# Shaping a minibinder against a bacterial polyketide cyclase

The binder covers a stretch of β-strands and adjoining loops on a bacterial polyketide cyclase. Much of this surface is nonpolar, with several charged side chains alongside.

Target sequence: MPRKNPVTPEDSQPRSIVEAYHRAWTGGDVETAMAFVADDVSCRAPGVDLHGKSEYEQFIGGFAPRLTGLVDIASFADGNRVALFYCPQTAVADAAPVAECFTVEGGKIVDSVLIFDRLSFAPPADKA

Starting binder, 64 residues: SRRASAIRILREALANGLPLAGIFYVRIFFPDPPDDDDSPEAREIRRLLRRLEREARRQRRARQ

Backbone model:
């Protein structure tokens, strides 16, 4: 019986690509995660504007070692756009919620926007 | 405050053209203001949610 194999760029669902990316970097494997990211990716986050895969990798690679836990809440897909809602846990931020919104083209993440409250990640003495 | 945080999130979502992300973020992580709460923050949250909902409809109708 022939096995169907949907692994081509056109057959890959944007949600599946984003979920594989998310699993890889939150599990500590940033190198594997970057395989899902386009060379010319753009990323915006509060106070951050990144261009290109190298800057993107440095951003994620700087954050990933700080994770002490993770709560995945929801994922949504609409065509080539995917949103993840999750709470990364660090020494400073327990249950600090994040929305991470992706655009996928050609089987790769070409754009991402992070939405979160910067004050959730500030040291306690700086919270107003 | 939690309401100030919600307002910052909703404004960020609107500025980025991501209305559903803002709506879902607030619905998942923040309690809704009571209907009779007239505080400026409760009014602003409702105003921003209405703007985001209108933008979500516009984007959905524009989608091919």
């Amino acid at each position: 019986m022939p096995r169907k194999n949907p692994v081509t760029p056109e057959d890959s669902q944007p949600r599946s690509i984003v979920e594989a990316y998310h699993r890889a970097w939150t599990g500590g494997d940033v190198e594997t995660a970057m395989a899902f990211v386009a060379d010319d990716v753009s990323c915006r986050a509060p106070g951050v504007d990144l261009h290109g895969k190298s800057e993107y990798e440095q951003f994620i690679g700087g954050f990933a070692p700080r994770l002490t836990g993770l709560v995945d809440i929801a994922s949504f897909a609409d065509g080539n756009r995917v949103a993840l809602f999750y709470c990364p846990q660090t020494a400073v931020a327990d249950a600090a919620p994040v929305a991470e919104c992706f655009t996928v083209e050609g089987g790769k993440i070409v754009d991402s926007v992070l939405i979160f409250d910067r004050l959730s990640f500030a040291p306690p003495a700086d919270k107003a | 405050s939690r309401r100030a945080s919600a307002i910052r999130i909703l404004r960020e979502a609107l500025a980025n053209g991501l209305p559903l992300a803002g709506i879902f973020y607030v619905r998942i992580f923040f309690p809704d203001p009571p209907d009779d709460d007239d505080s400026p923050e409760a009014r602003e949250i409702r105003r921003l949610l209405r703007r985001l909902e209108r933008e979500a409809r516009r984007q959905r109708r524009a989608r091919q």

The binder's first helix lies against target R44, V113 and I115 to D117, and the following loop reaches target C101. Its second helix covers target I73, F76, F85, C87 and P97 to A99, while its third meets target D78.

All structures and binding effects here are computed rather than measured, and may be mistaken. Each variant makes one binder mutation in the working design, the best design so far, and is compared with it.

## F29N

Is the F29N variant expected to bind more tightly or more loosely than the starting design?

Prediction: Far more loosely.

Binder F29, in the second helix, rests against target I73, C87 and P97. With asparagine, the binder cannot be placed reliably. A small polar amide is probably a poor substitute for a ring on this nonpolar patch.

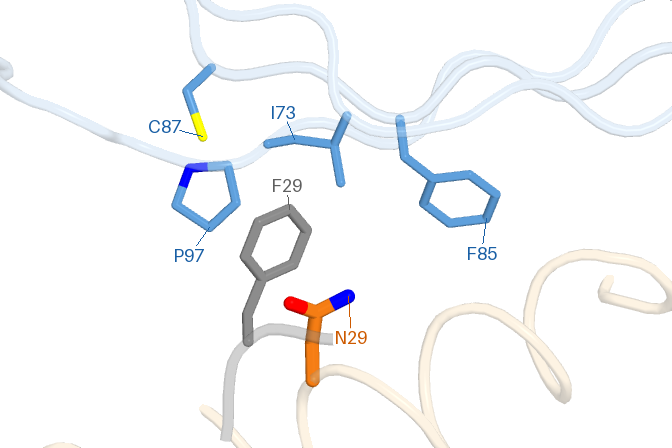
F29N laid onto the earlier pose, with the old side chain gray, the new one orange and target I73, F85, C87 and P97 blue. Throughout, dashed lines are the polar contacts of just the one model drawn; a bond that most other predictions lack is treated as absent in the text.

## Y25W

Does Y25W reduce the binder's predicted affinity?

Prediction: Yes, sharply.

In the second helix, binder Y25 hydrogen-bonds to the backbone of target P97 and lies along P97, V98 and A99. The variant has no dependable pose. Tryptophan lacks the hydroxyl, and its larger ring system may not fit.

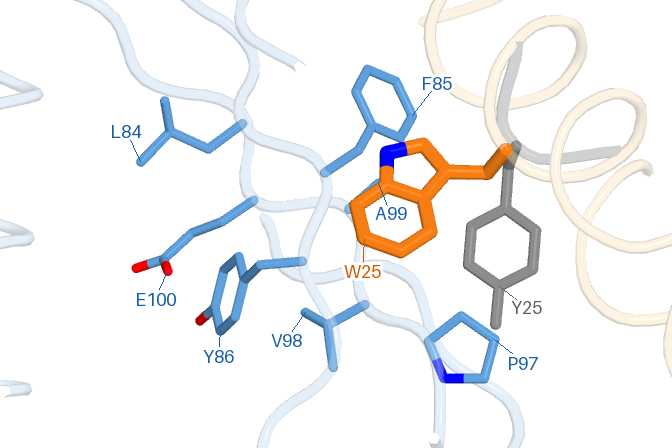
Y25W overlaid on the earlier pose, near target F85, P97, V98 and A99.

## L18T

Were the binder to carry L18T, how would it fare?

Prediction: Likely far worse than the working design.

Binder L18 reaches from a loop to target C101, V113 and I115. Threonine leaves the binding arrangement uncertain, perhaps because its hydroxyl is costly to bury among these nonpolar side chains.

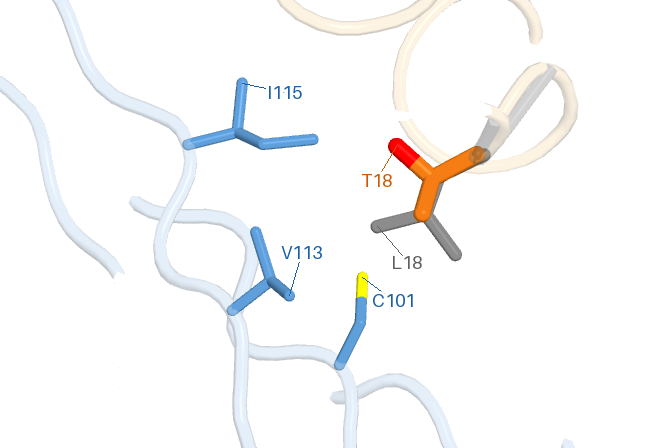
L18T overlaid on the earlier pose, with target C101, V113 and I115.

## N16W

Does N16W damage the interface?

Prediction: Yes, binding likely suffers badly.

Binder N16, in the first helix, hydrogen-bonds to target R44 and touches V113. No convincing complex emerges with tryptophan, which removes the polar amide and may crowd the site.

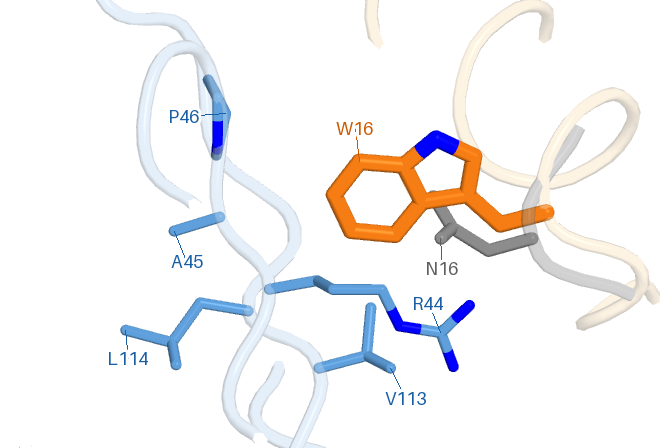
N16W beside target R44, P46 and V113.

## F29M

What is the effect of F29M on binding?

Prediction: Negative.

Methionine keeps the contact with target P97 but loses I73 and C87. It is nonpolar like phenylalanine, so the result suggests that the ring's broad shape matters too.

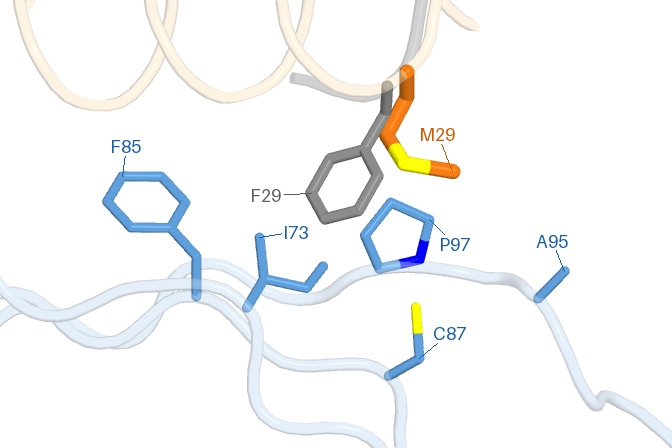
F29M with target I73, F85, C87 and P97.

## F30Y

Is the F30Y variant expected to hold the target more tightly or more loosely?

Prediction: Neither; it binds about as well.

Binder position 30 lies in a loop, where neither ring makes lasting contact with the target. The added hydroxyl apparently has little to act on, and the working design keeps F30.

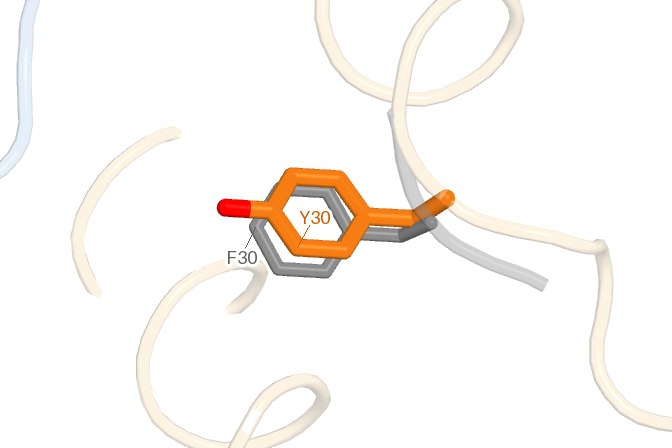
F30Y, with no target residue near enough to draw.

## I28L

Does I28L lower the computed affinity?

Prediction: No, it raises it.

Binder I28, in the second helix, touches target F85. Leucine keeps that contact and also reaches target I73. Branching farther from the backbone may help it cover this nonpolar surface, and leucine generally suits helices better. I28L joins the working design.

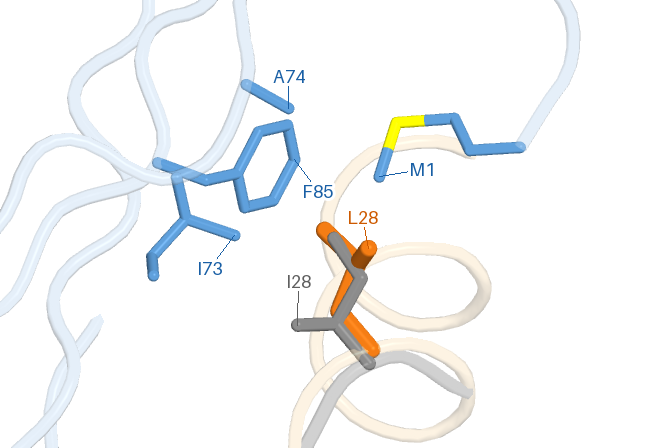
I28L near target I73, A74 and F85.

## S5D

How would a binder carrying S5D compare with the working design?

Prediction: Likely much worse.

Binder S5, early in the first helix, hydrogen-bonds to target D117. With aspartate there is no trustworthy pose. Repulsion is a plausible cause, since the mutation replaces a hydrogen-bond donor with a negative charge facing another.

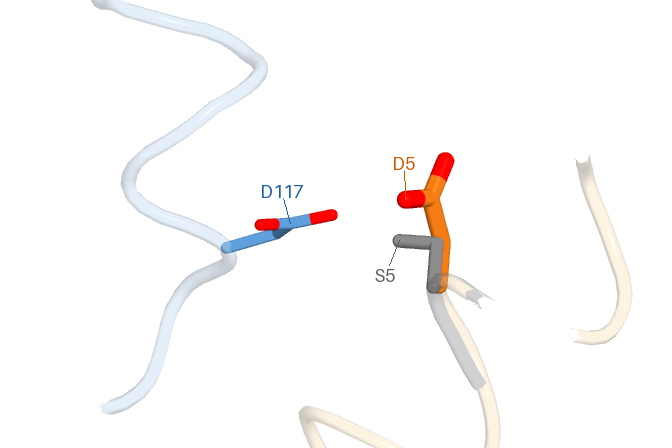
S5D overlaid on the earlier pose, beside target D117.

## F29W

Does F29W harm the interface?

Prediction: Yes, binding likely suffers.

Binder F29 now contacts target I73, F85, C87 and P97. Tryptophan keeps only P97 of these, adding contact with target A96 and a hydrogen bond to the A95 backbone. Elsewhere, binder F24 gains target A74 and binder Y25 gains target F116. These additions apparently do not repay leaving the original patch.

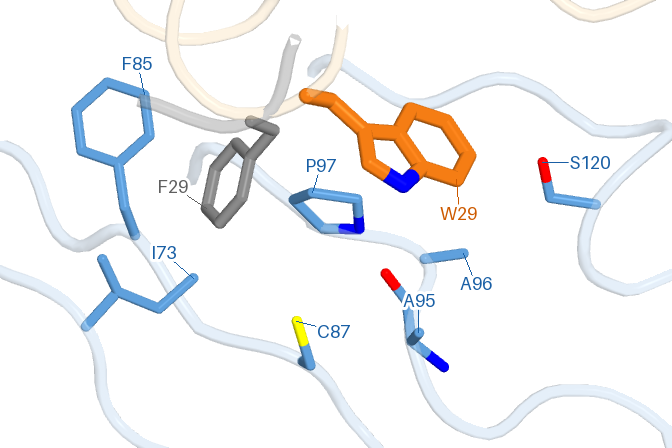
F29W among target I73, F85, C87, A95, A96 and P97.

## L18V

How does L18V affect binding?

Prediction: Positively.

Valine retains the loop's contacts with target C101, V113 and I115. Nearby, the hydrogen bond from binder N16 to target R44 gives way to one using the N16 backbone, so the shorter side chain may let this segment settle differently. Valine resembles threonine in shape, which points to polarity as the trouble with L18T. L18V is carried forward.

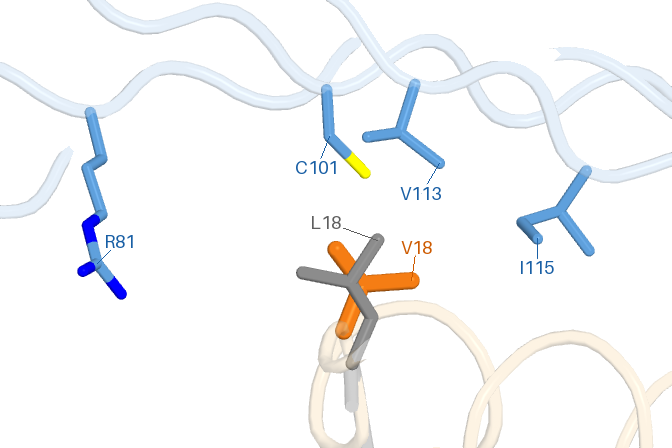
L18V with target R81, C101, V113 and I115.

## Y25L

Should we expect tighter or looser binding from Y25L?

Prediction: Looser than the working design.

Leucine keeps target P97 and V98 and adds F85, A99 and I115, but cannot hydrogen-bond to the P97 backbone. Binder R8 gains packing against target D117, and binder E12 against target P46 and I115. Meanwhile, binder I9 loses target I115, and binder L28 and F29 lose target F85. The missing bond and disturbed packing seem to outweigh the gains.

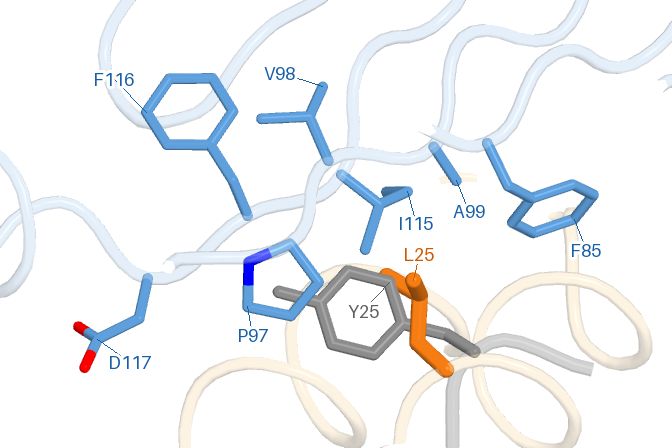
Y25L among target F85, P97, V98, A99 and I115.

## R63F

Does R63F reduce the modelled affinity?

Prediction: Yes, it does.

Binder R63, in the third helix, forms a salt bridge with target D78 and leans against target R81 despite their like charges. Phenylalanine keeps the R81 contact without that repulsion, but gives up the salt bridge, which appears to matter more.

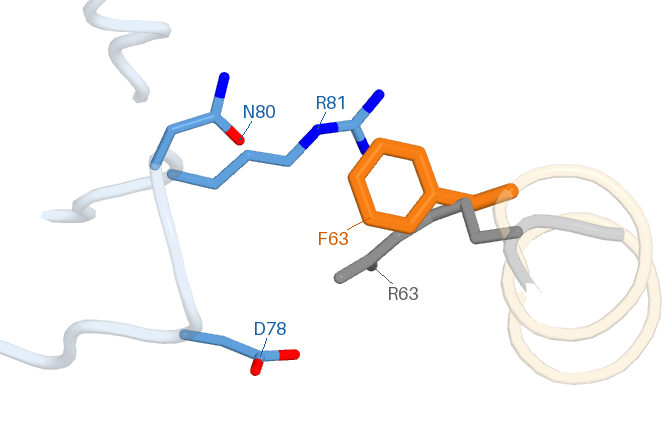
R63F beside target D78, N80 and R81.

## F29L

Were the binder to carry F29L, how would it do?

Prediction: Likely far worse than the working design.

Where binder F29 touches target I73, F85 and P97, leucine reaches only P97. It probably lacks the length and flat face needed to span the patch.

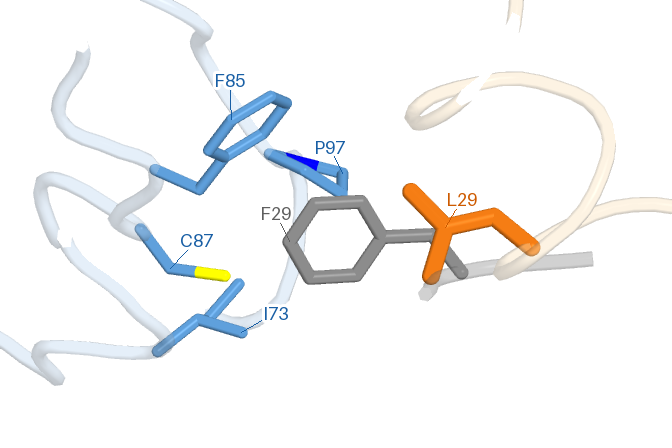
F29L near target I73, F85, C87 and P97.

## A13V

Would A13V damage the interface?

Prediction: Yes, binding likely suffers greatly.

Binder A13, in the first helix, only grazes target I115, whereas valine rests against it. Binder E12 gains target P46 and binder Y25 gains target F85 and A99, but binder V18 loses target C101. The added bulk may act as a wedge, shifting the binder even as new contacts form.

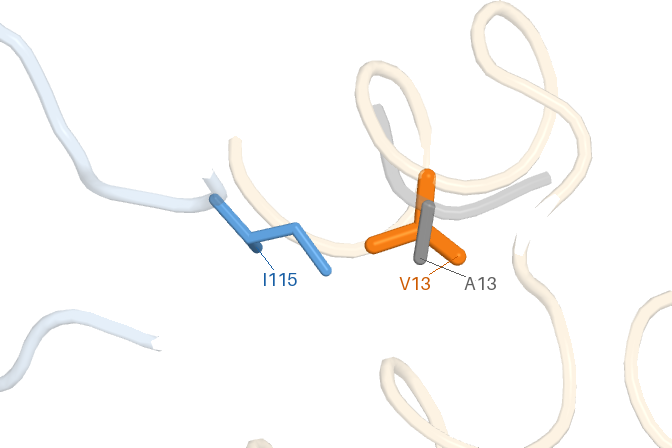
A13V beside target I115.

## A13L

Briefly, what is the effect of A13L on binding?

Prediction: Strongly negative.

Replacing alanine's light touch on target I115 with leucine leaves the binder without a reliable placement. Together with A13V, this suggests there is room for only a very small side chain.

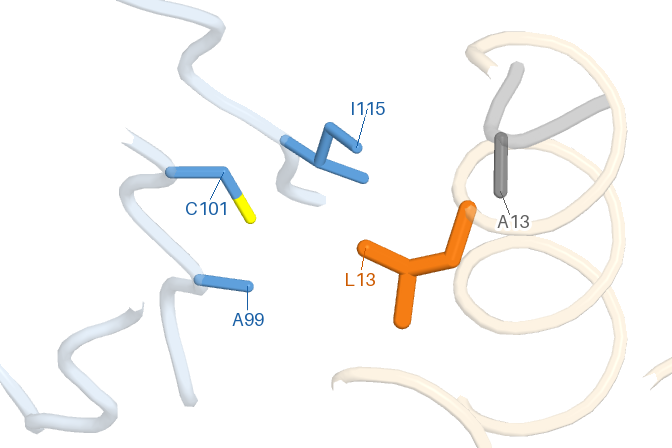
A13L with target A99, C101 and I115.

## V18F

Is the V18F variant predicted to bind more tightly or more loosely?

Prediction: More loosely.

The ring keeps target C101 and reaches R81, but leaves V113 and I115. New hydrogen bonds link binder N16 to target R44 and the binder G17 backbone to target R81, and binder L20 meets target F76. Even so, phenylalanine seems too large for the spot that valine fills.

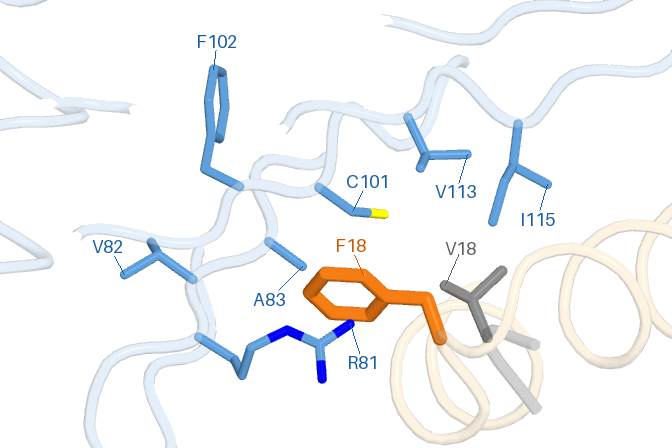
V18F among target R81, C101, V113 and I115.

## R63Y

Does R63Y weaken the expected affinity?

Prediction: Yes, it weakens it.

Tyrosine hydrogen-bonds to target N80 but loses arginine's salt bridge with target D78 and its contact with R81. As with R63F, a neutral ring appears unable to make up for the charge pair.

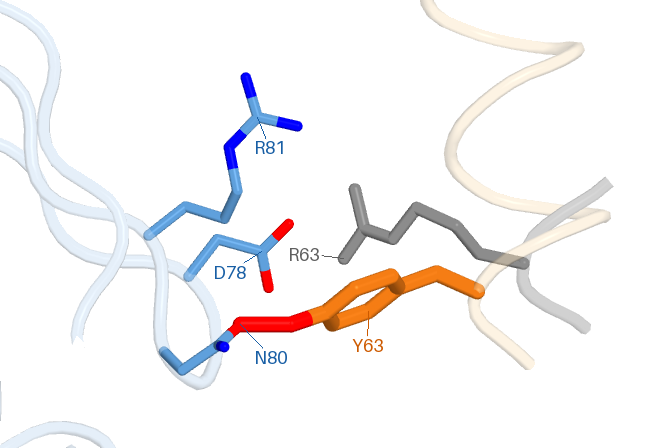
R63Y near target D78, N80 and R81.

## F24I

How would the binder fare with F24I?

Prediction: Likely better than the working design.

At binder position 24, in the second helix, both side chains contact target F76 and F85, so the contacts do not explain the gain. The more compact isoleucine may simply fit those rings better. F24I is kept.

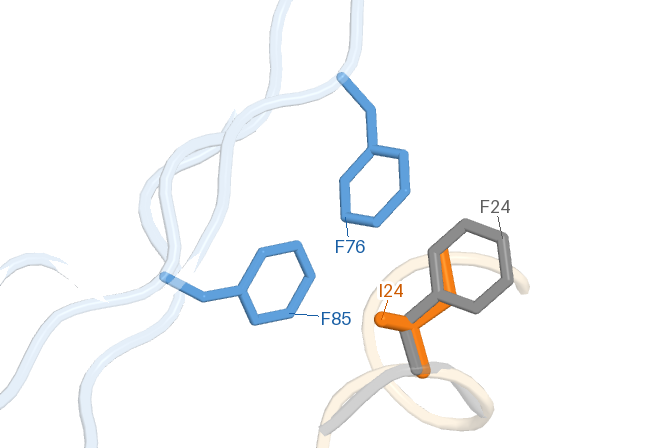
F24I with target F76 and F85.

## F29E

Does F29E impair the interface?

Prediction: Yes, binding likely suffers severely.

Glutamate retains target P97 but loses I73, F85 and C87, although binder Y25 picks up target F85. A charged carboxylate is costly to remove from water and probably finds no compensation on this nonpolar patch.

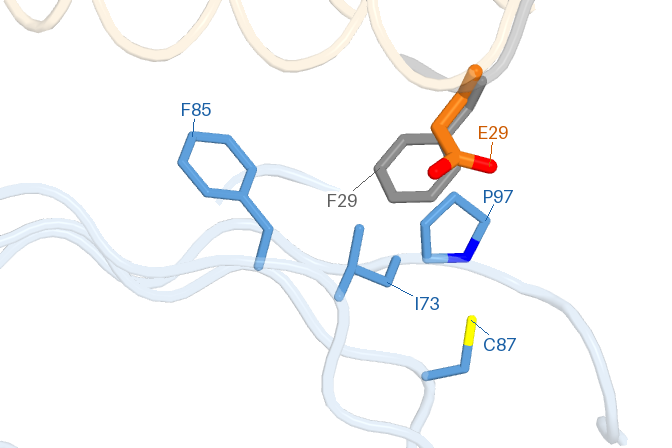
F29E beside target I73, F85, C87 and P97.

## I28L, L18V and F24I together

The best design overall carries these three mutations and is predicted to bind far better than the start.

Final sequence: SRRASAIRILREALANGVPLAGIIYVRLFFPDPPDDDDSPEAREIRRLLRRLEREARRQRRARQ

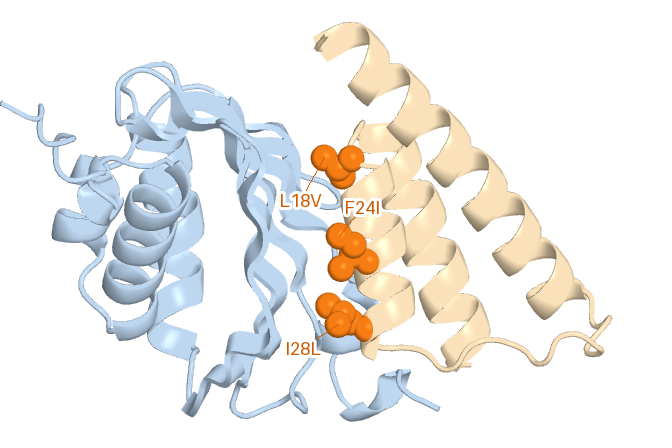
The final complex, with the target pale blue, the binder pale orange and binder V18, I24 and L28 as orange spheres.

## What this target wants from a binder

The predictions favor a closely fitted nonpolar core: binder V18 against target C101, V113 and I115, binder I24 against target F76 and F85, and binder L28 against target F85. Each gain comes from swapping one hydrophobic side chain for another of equal or smaller size.

They also favor two particular aromatics. Binder F29 spans target I73, F85, C87 and P97, and outperforms every replacement tried. Binder Y25 combines packing with a hydrogen bond to the target P97 backbone.

Around this core, the favored design pairs binder S5 and R8 with target D117, the binder N16 backbone with target R44, and positively charged binder R63 with target D78. Binder I9 and E12 lie against target I115, though they, like R8, are untested.

On the binder, the predictions argue against enlarging A13, placing bulky rings at 16 or 18, putting polar groups at 18 or 29, adding negative charge at 5, or trading the charge at 63 for a ring. They reward fit and matching chemistry more consistently than added contacts.